The starting design is a 77-residue helical minibinder against a DUF3828 domain-containing protein from Gammaproteobacteria. It sits on an acidic surface made mostly of loops. No binder described here has been made or tested; all structures and outcomes are computed.

Target sequence: MKRIFILFGMLLVGCSSTANHDQSAQDTTISFYKSYLSAFGSDEARPYPADELRKYVSADTIVRIGAIQEISEQELIESDYFTYTQDYSREWIPALRVENARPFLNGEVVQVIEGAGGGRSIHLEVFLRREGDAWKIYRVRDITNNHEHPIFNTGAITRAKAAAESAL

Starting design: MSEIEAFRKRLWRLFRRMLGGLPGKFISQLTLEAANADDPEEVKAIIRRYYPEQAERLIAAFERMWARVERRRRAAA

Here is the predicted structure of the unmutated complex.
């Protein structure tokens, strides 16, 4: 029996799908970060698979990150977009903590705590939305440093492109 | 931010762009060693050692980045 009559009041309760793909935003985030951090610290010089990235991350976000990273000398993405680090450690995987999802707009936000070694932690906000029958990550923010890579800031991107062109 | 940290961040962005989706470990390793280099020729030698197949392309990109750095430093002096 569908629980349509419980729609009002707490839409979050009705976010769970009864389809064959009952995976929460939290579970999606756990799966992504375990997969991504394993690749991040891999001893094999192979790219993170594009199919795996598309499985977990919104196509729009992937395109925006790639476009910005192609801009010479850009200062918009100064570390890995999903980890907010330039460094890596395999010790981050067992230290990974992913909290319960909370509602945010028409999707959910999940806090991810990653270890950085030496007793430091980085707290991330990971924003997800439904795209078809799957949860997709579309935005990541660094809470620890109160910083966000401005992949949705069209003005900043335009200025970075102009700066790259004038330096040629 | 210190000049050393700014240089390391520039190198990381350069190598991330030129080496695409390689695991972050490889970008970090190259960046760390290149950031500790004493001069631009040592950076080029490091690039040749790590990625001989891509070295010509990487070195060309590094040379363009370095030329911009030098122009800004001279203009600020």
């Amino acid at each position: 029996m569908k629980r349509i009559f419980i729609l009002f009041g707490m839409l979050l309760v009705g976010c769970s799908s009864t389809a064959n793909h009952d995976q929460s935003a939290q579970d999606t985030t756990i799966s992504f970060y375990k997969s991504y951090l394993s690749a991040f610290g891999s001893d094999e010089a192979r790219p993170y698979p594009a199919d795996e990235l598309r499985k977990y991350v919104s196509a729009d976000t992937i395109v925006r990150i790639g476009a910005i990273q192609e801009i010479s000398e850009q200062e918009l993405i100064e570390s890995d977009y999903f980890t907010y680090t330039q460094d890596y450690s395999r010790e981050w995987i067992p230290a990974l903590r992913v909290e319960n999802a909370r509602p945010f707009l028409n999707g959910e936000v999940v806090q991810v705590i990653e270890g950085a070694g030496g007793g430091r932690s980085i707290h991330l906000e990971v924003f997800l939305r439904r795209e078809g029958d799957a949860w997709k990550i579309y935005r990541v923010r660094d809470i620890t440093n109160n910083h966000e890579h401005p992949i949705f800031n069209t003005g900043a991107i335009t200025r970075a492109k102009a700066a790259a062109e004038s330096a040629l | 931010m210190s000049e050393i940290e700014a240089f390391r961040k520039r190198l990381w962005r350069l190598f991330r762009r030129m080496l695409g989706g390689l695991p972050g470990k490889f970008i970090s390793q190259l960046t760390l060693e290149a950031a500790n280099a004493d001069d631009p020729e040592e950076v080029k030698a490091i690039i040749r050692r790590y990625y001989p197949e891509q070295a010509e392309r990487l070195i060309a990109a590094f040379e363009r980045m370095w030329a911009r750095v030098e122009r800004r430093r001279r203009a600020a002096a």

The binder's helix 1 lays Trp12 across the target's Glu78, Ser79, Asp80 and Gln86, while its Arg10, Arg13 and Arg16 pair with the target's Glu73, Glu78 and Asp80. The following loop and the start of helix 2 meet the target between Ala39 and Tyr48 and around Tyr88. Helix 4 reaches the target's Glu73 and Ala167. Each trial alters the template, meaning the best design so far.

Trial 1 combines R17V and P23I, which in predicted binding is a large step backward from the template. Binder Arg17 had rested against the target's Gln69, Glu70 and Ser72, and Pro23 against its Ala39, Phe40 and Arg46. The variant cannot be placed reliably. Valine's shorter reach or the loss of proline's rigidity could be responsible.

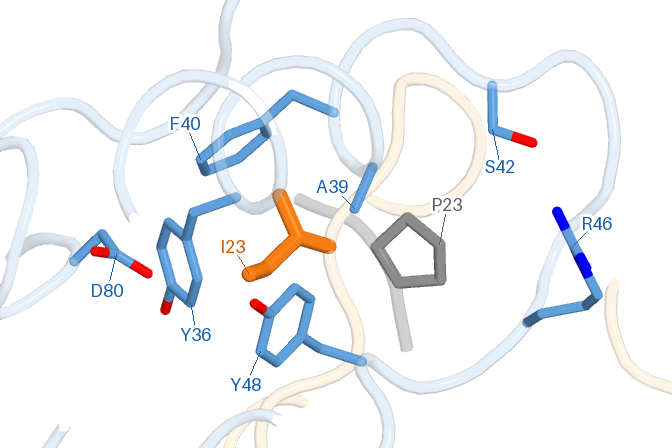
P23I near target Ala39, Phe40 and Arg46, with the old side chain gray, the new one orange and target residues blue. Dashes in these pictures mark polar contacts in a single prediction; the text goes by what most predictions agree on, which may be fewer bonds.

Trial 2 makes W12Q and K25G, and the computed effect on binding is strongly negative. The binder gives up the broad indole lying over target Glu78 to Asp80, along with the lysine's salt bridge to target Asp43. No dependable pose emerges, and this trial alone cannot say which loss matters.

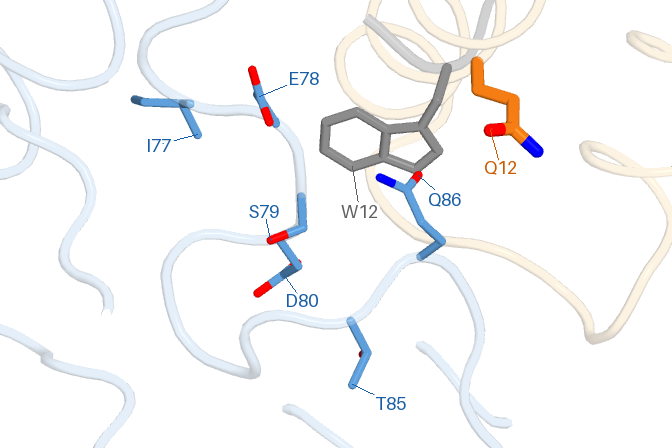
W12Q beside target Glu78, Ser79, Asp80 and Gln86.

In trial 3, the K25G and F26P variant ranks about level with the template for predicted binding, so the template stays. Gly25 loses the lysine's contacts with target Gly41, Asp43 and Tyr88 but keeps the backbone hydrogen bond to target Phe40. Where Phe26 covered target Asp43 to Ala45, proline meets only Ala45. Neither original side chain seems essential, which casts suspicion on W12Q in trial 2.

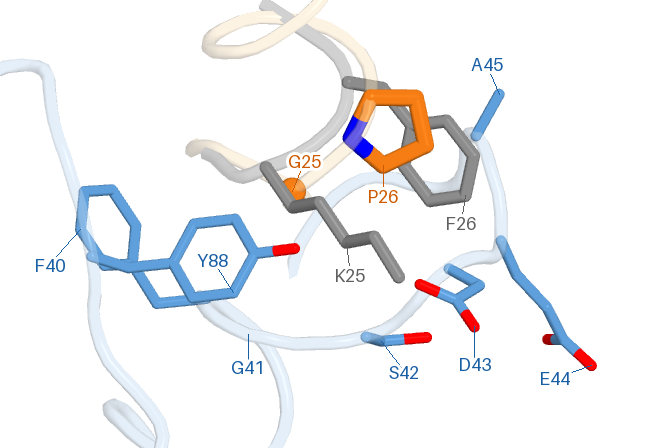
K25G and F26P by target Phe40, Asp43, Ala45 and Tyr88.

Trial 4 pairs W12Q with F26P and is predicted to be highly detrimental to binding. The tryptophan's contacts again give way to an uncertain pose. Since both partners of W12Q were tolerated together in trial 3, losing Trp12 is the likely cause: glutamine probably cannot cover the surface that the flat ring does.

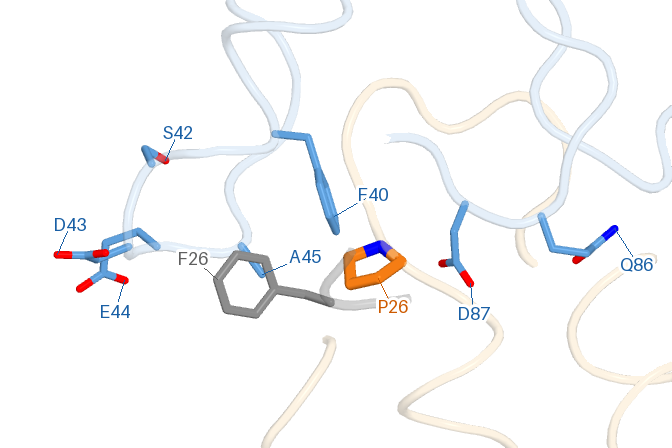
F26P near target Asp43, Glu44 and Ala45.

Carrying F26I and R71Q in trial 5, the design is expected to bind more weakly than the template. Phe26 had lain along target Asp43 to Ala45, and binder Arg71 had hydrogen-bonded to the backbone of target Ala167. Branched isoleucine may fit the start of helix 2 poorly, or the arginine may be missed; without a trustworthy pose, the question stays open.

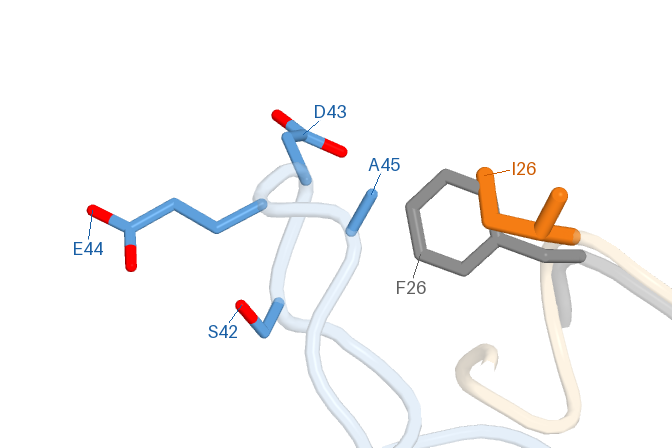
F26I alongside target Ser42 through Ala45.

Trial 6 introduces R16M and F26R, which in terms of modelled binding improve on the template. Met16 surrenders the salt bridge to target Asp80 and only grazes target Gln69. Arg26 keeps contact with target Ala45 and hydrogen-bonds to the backbone of target Asp43. Nearby, binder Leu22 shifts from the target's Ala45 and Arg46 to its Pro47, and binder Lys25 loses its salt bridge. Arginine plausibly suits this acidic loop, though neither change is tested alone. Both enter the template.

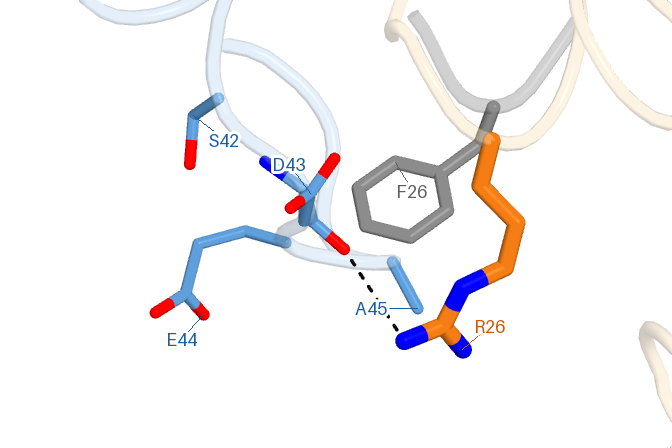
F26R alongside target Ser42 through Ala45.

Trial 7 makes P23G and S28A, with a negative effect on predicted binding. In the current template, Pro23 nestles against target Tyr36, Phe40 and Asp80, while Ser28 touches target Asp87 and hydrogen-bonds to the backbone of target Gln86. Both smaller replacements only skim the surface. The binder's Lys25 regains its salt bridge and its Tyr51 reaches target Ala45, apparently too little to offset the missing ring and hydroxyl.

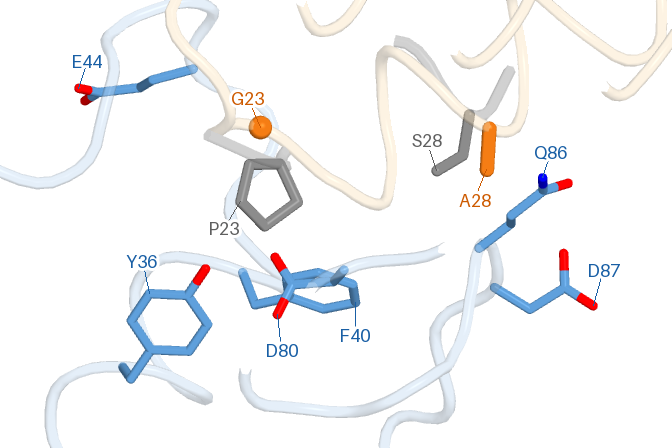
P23G and S28A with target Tyr36, Phe40, Gln86 and Asp87.

In trial 8, the R8L and R26I variant ranks far below the template for computed binding. Leu8 cannot keep the hydrogen bond to target Gln86, and Ile26 touches target Asp43 and Ala45 without bonding to the backbone. The binder's loop gains contacts, but stripping two positive charges from a face that meets an acidic target probably costs more.

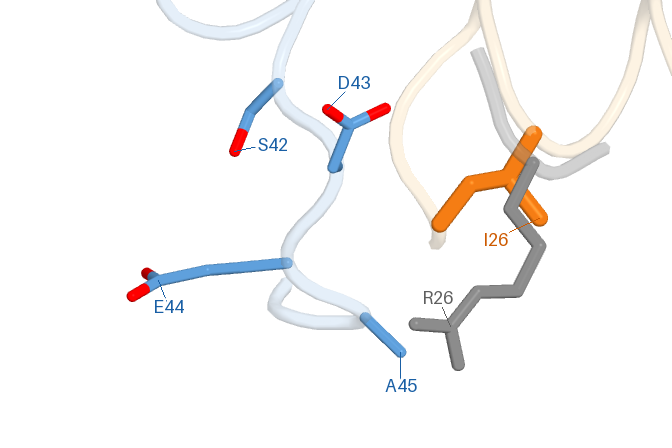
R26I alongside target Ser42 through Ala45.

Trial 9 applies W12H and S28K, predicted to be very harmful to binding. Both original residues had hydrogen-bonded to the backbone of target Gln86, and the variant has no reliable placement. Histidine's ring may be too small to stand in for tryptophan, and lysine may be too long for the serine's place.

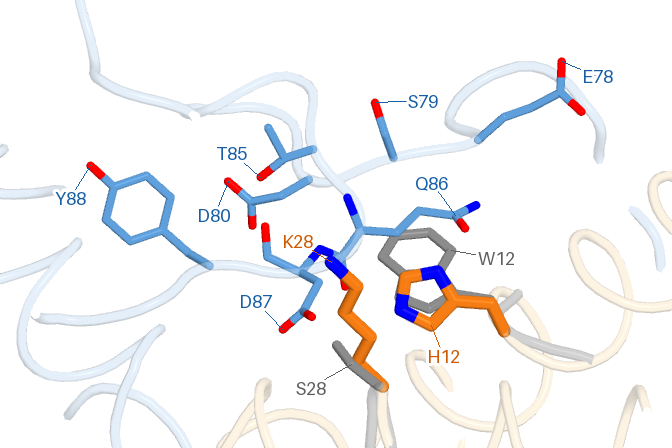
W12H and S28K, laid onto the earlier design's pose, near target Glu78, Asp80, Gln86 and Tyr88.

With R8K and R13E in trial 10, the design is expected to be a much weaker binder than the template. Arg8 had bonded to target Gln86, while Arg13 had held the backbone of target Gln74 and paired with target Glu78. The new contacts are uncertain. R8K preserves charge, so repulsion between binder Glu13 and the target's acids is the more natural suspect.

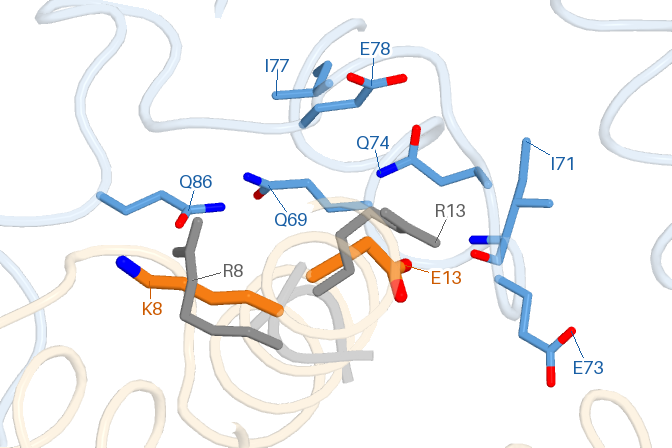
R13E and R8K with target Glu73, Gln74, Glu78 and Gln86.

Trial 11 tries G24L and R71A, a large setback in predicted binding. Gly24 had only brushed target Phe40 and Ser42, and Arg71 by now hardly reaches target Ala167, so the old contacts do not explain the result. The variant settles into no clear pose; leucine may disturb the shape of the binder's loop.

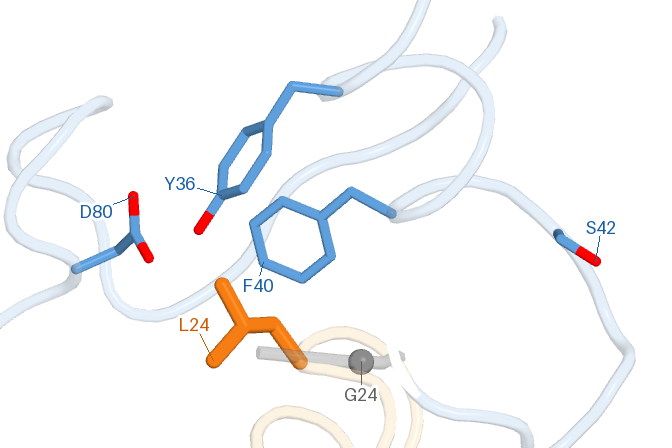
G24L near target Tyr36, Phe40, Ser42 and Asp80.

Trial 12 makes R10K and R13Q, and the modelled effect on binding is sharply negative. These arginines had formed salt bridges with target Glu73 and Glu78, and no credible pose remains. Lysine could in principle keep its pairing, whereas glutamine cannot. Together with trial 10, this suggests that binder position 13 needs its positive charge, although neither trial isolates it.

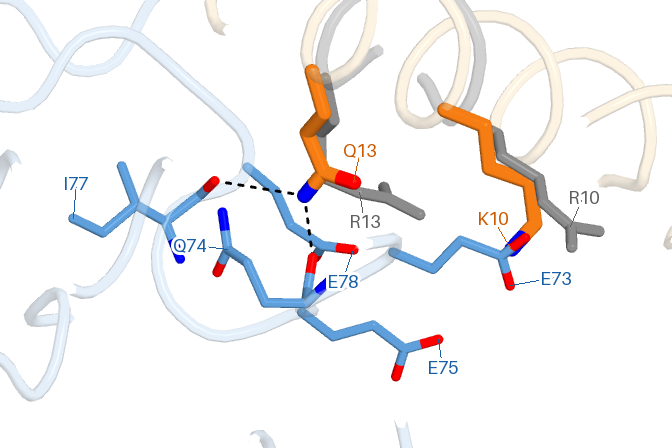
R13Q and R10K facing target Glu73, Gln74, Glu75 and Glu78.

In trial 13, the G24T and K25Y variant ranks far above the template for predicted binding. Where glycine made only glancing contact, Thr24 lies against target Ala45, Arg46 and Pro47. Backbone hydrogen bonding at binder position 25 moves from the target's Phe40 and Ser42 to its Glu44, and the tyrosine rests against target Glu44 and Tyr88.

Helix 1 gains as well: Arg8 forms a salt bridge with target Asp87, Lys9 meets target Glu78, and Trp12 reaches target Ile77, although binder Ser28 loses touch with Asp87. The pair seems to reseat the binder's loop and improve the wider fit, with no way to divide the credit. Both changes enter the template.

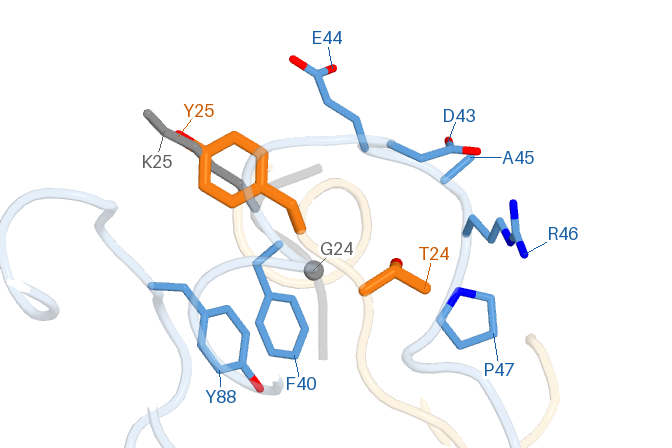
K25Y and G24T among target Glu44, Ala45, Arg46, Pro47 and Tyr88.

Trial 14 applies R10D and S28E, which are predicted to damage binding severely. Arg10 had paired with target Glu73, while Ser28 had bonded to the backbone of target Gln86 and touched target Tyr88. The variant's pose is unresolved, but repulsion is a likely reason, since both changes bring negative charge toward an acidic surface.

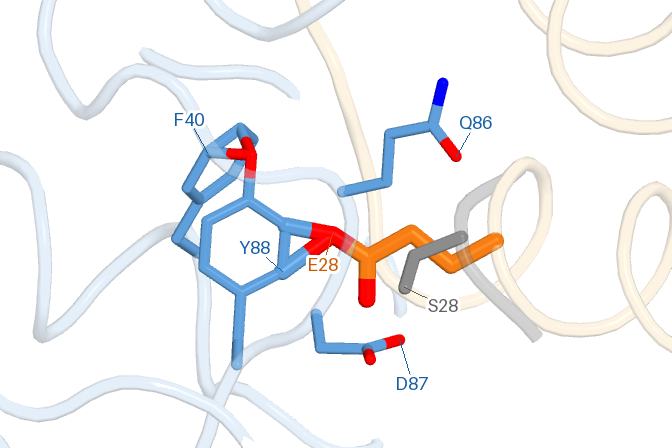
S28E beside target Gln86, Asp87 and Tyr88.

Carrying R17K and T24S in trial 15, the design is expected to bind far more weakly than the template. Lys17 retains the arginine's contacts with target Glu70 and Ser72 and adds target Ile71. Ser24 keeps the target's Pro47 but loses its Ala45 and Arg46. Binder Tyr25 no longer lies against target Glu44, and binder Arg26 loses a backbone hydrogen bond to that residue, although binder Pro23 gains contacts. Threonine's methyl group may help seat the loop, but a cost from R17K cannot be excluded.

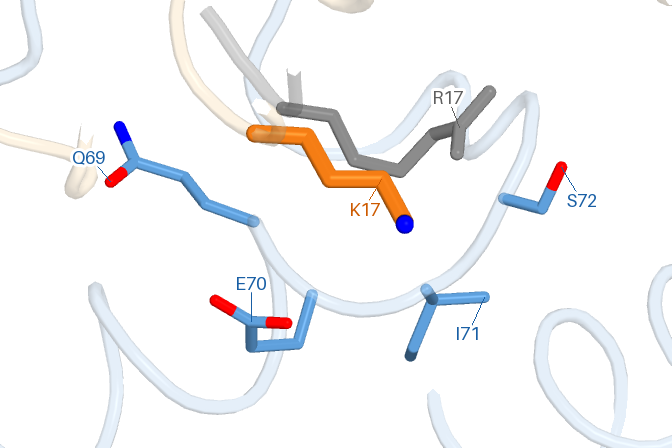
R17K along target Gln69, Glu70, Ile71 and Ser72.

The best design overall is the template from trial 13, which carries R16M, G24T, K25Y and F26R. It ranks far above the start for predicted binding, and its interface is modelled with confidence.

Final design: MSEIEAFRKRLWRLFMRMLGGLPTYRISQLTLEAANADDPEEVKAIIRRYYPEQAERLIAAFERMWARVERRRRAAA

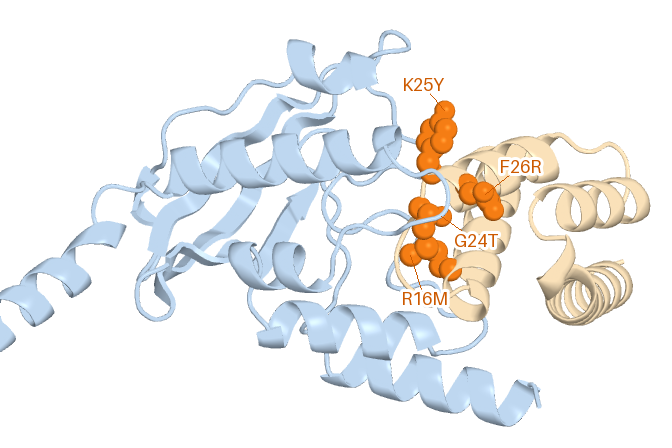
The final complex, with the target pale blue, the binder pale orange and side chains that differ from the start as orange spheres.

The predictions favor a positively charged helix 1 built around a large aromatic residue. Binder Trp12, spanning target Ile77 to Asp80 and Gln86, has the strongest support, followed by Arg13 opposite target Glu78. Arginines at binder positions 8, 10 and 17 also look worth keeping, and binder Arg68 adds a salt bridge to target Glu73.

Across the binder's loop and helix 2, they favor Pro23 against target Phe40, Thr24 against target Ala45 to Pro47, and Tyr25 and Arg26 with their backbones bonded to target Glu44. A small hydrogen-bonding serine suits binder position 28, while the starting salt bridges from positions 16 and 25 appear dispensable.

Because every change came in a pair, these preferences are inferences. On that footing, the predictions argue against putting acidic residues on the binding face, shrinking Trp12, replacing Pro23, placing isoleucine at position 26, or assuming that swaps such as arginine to lysine and threonine to serine are harmless.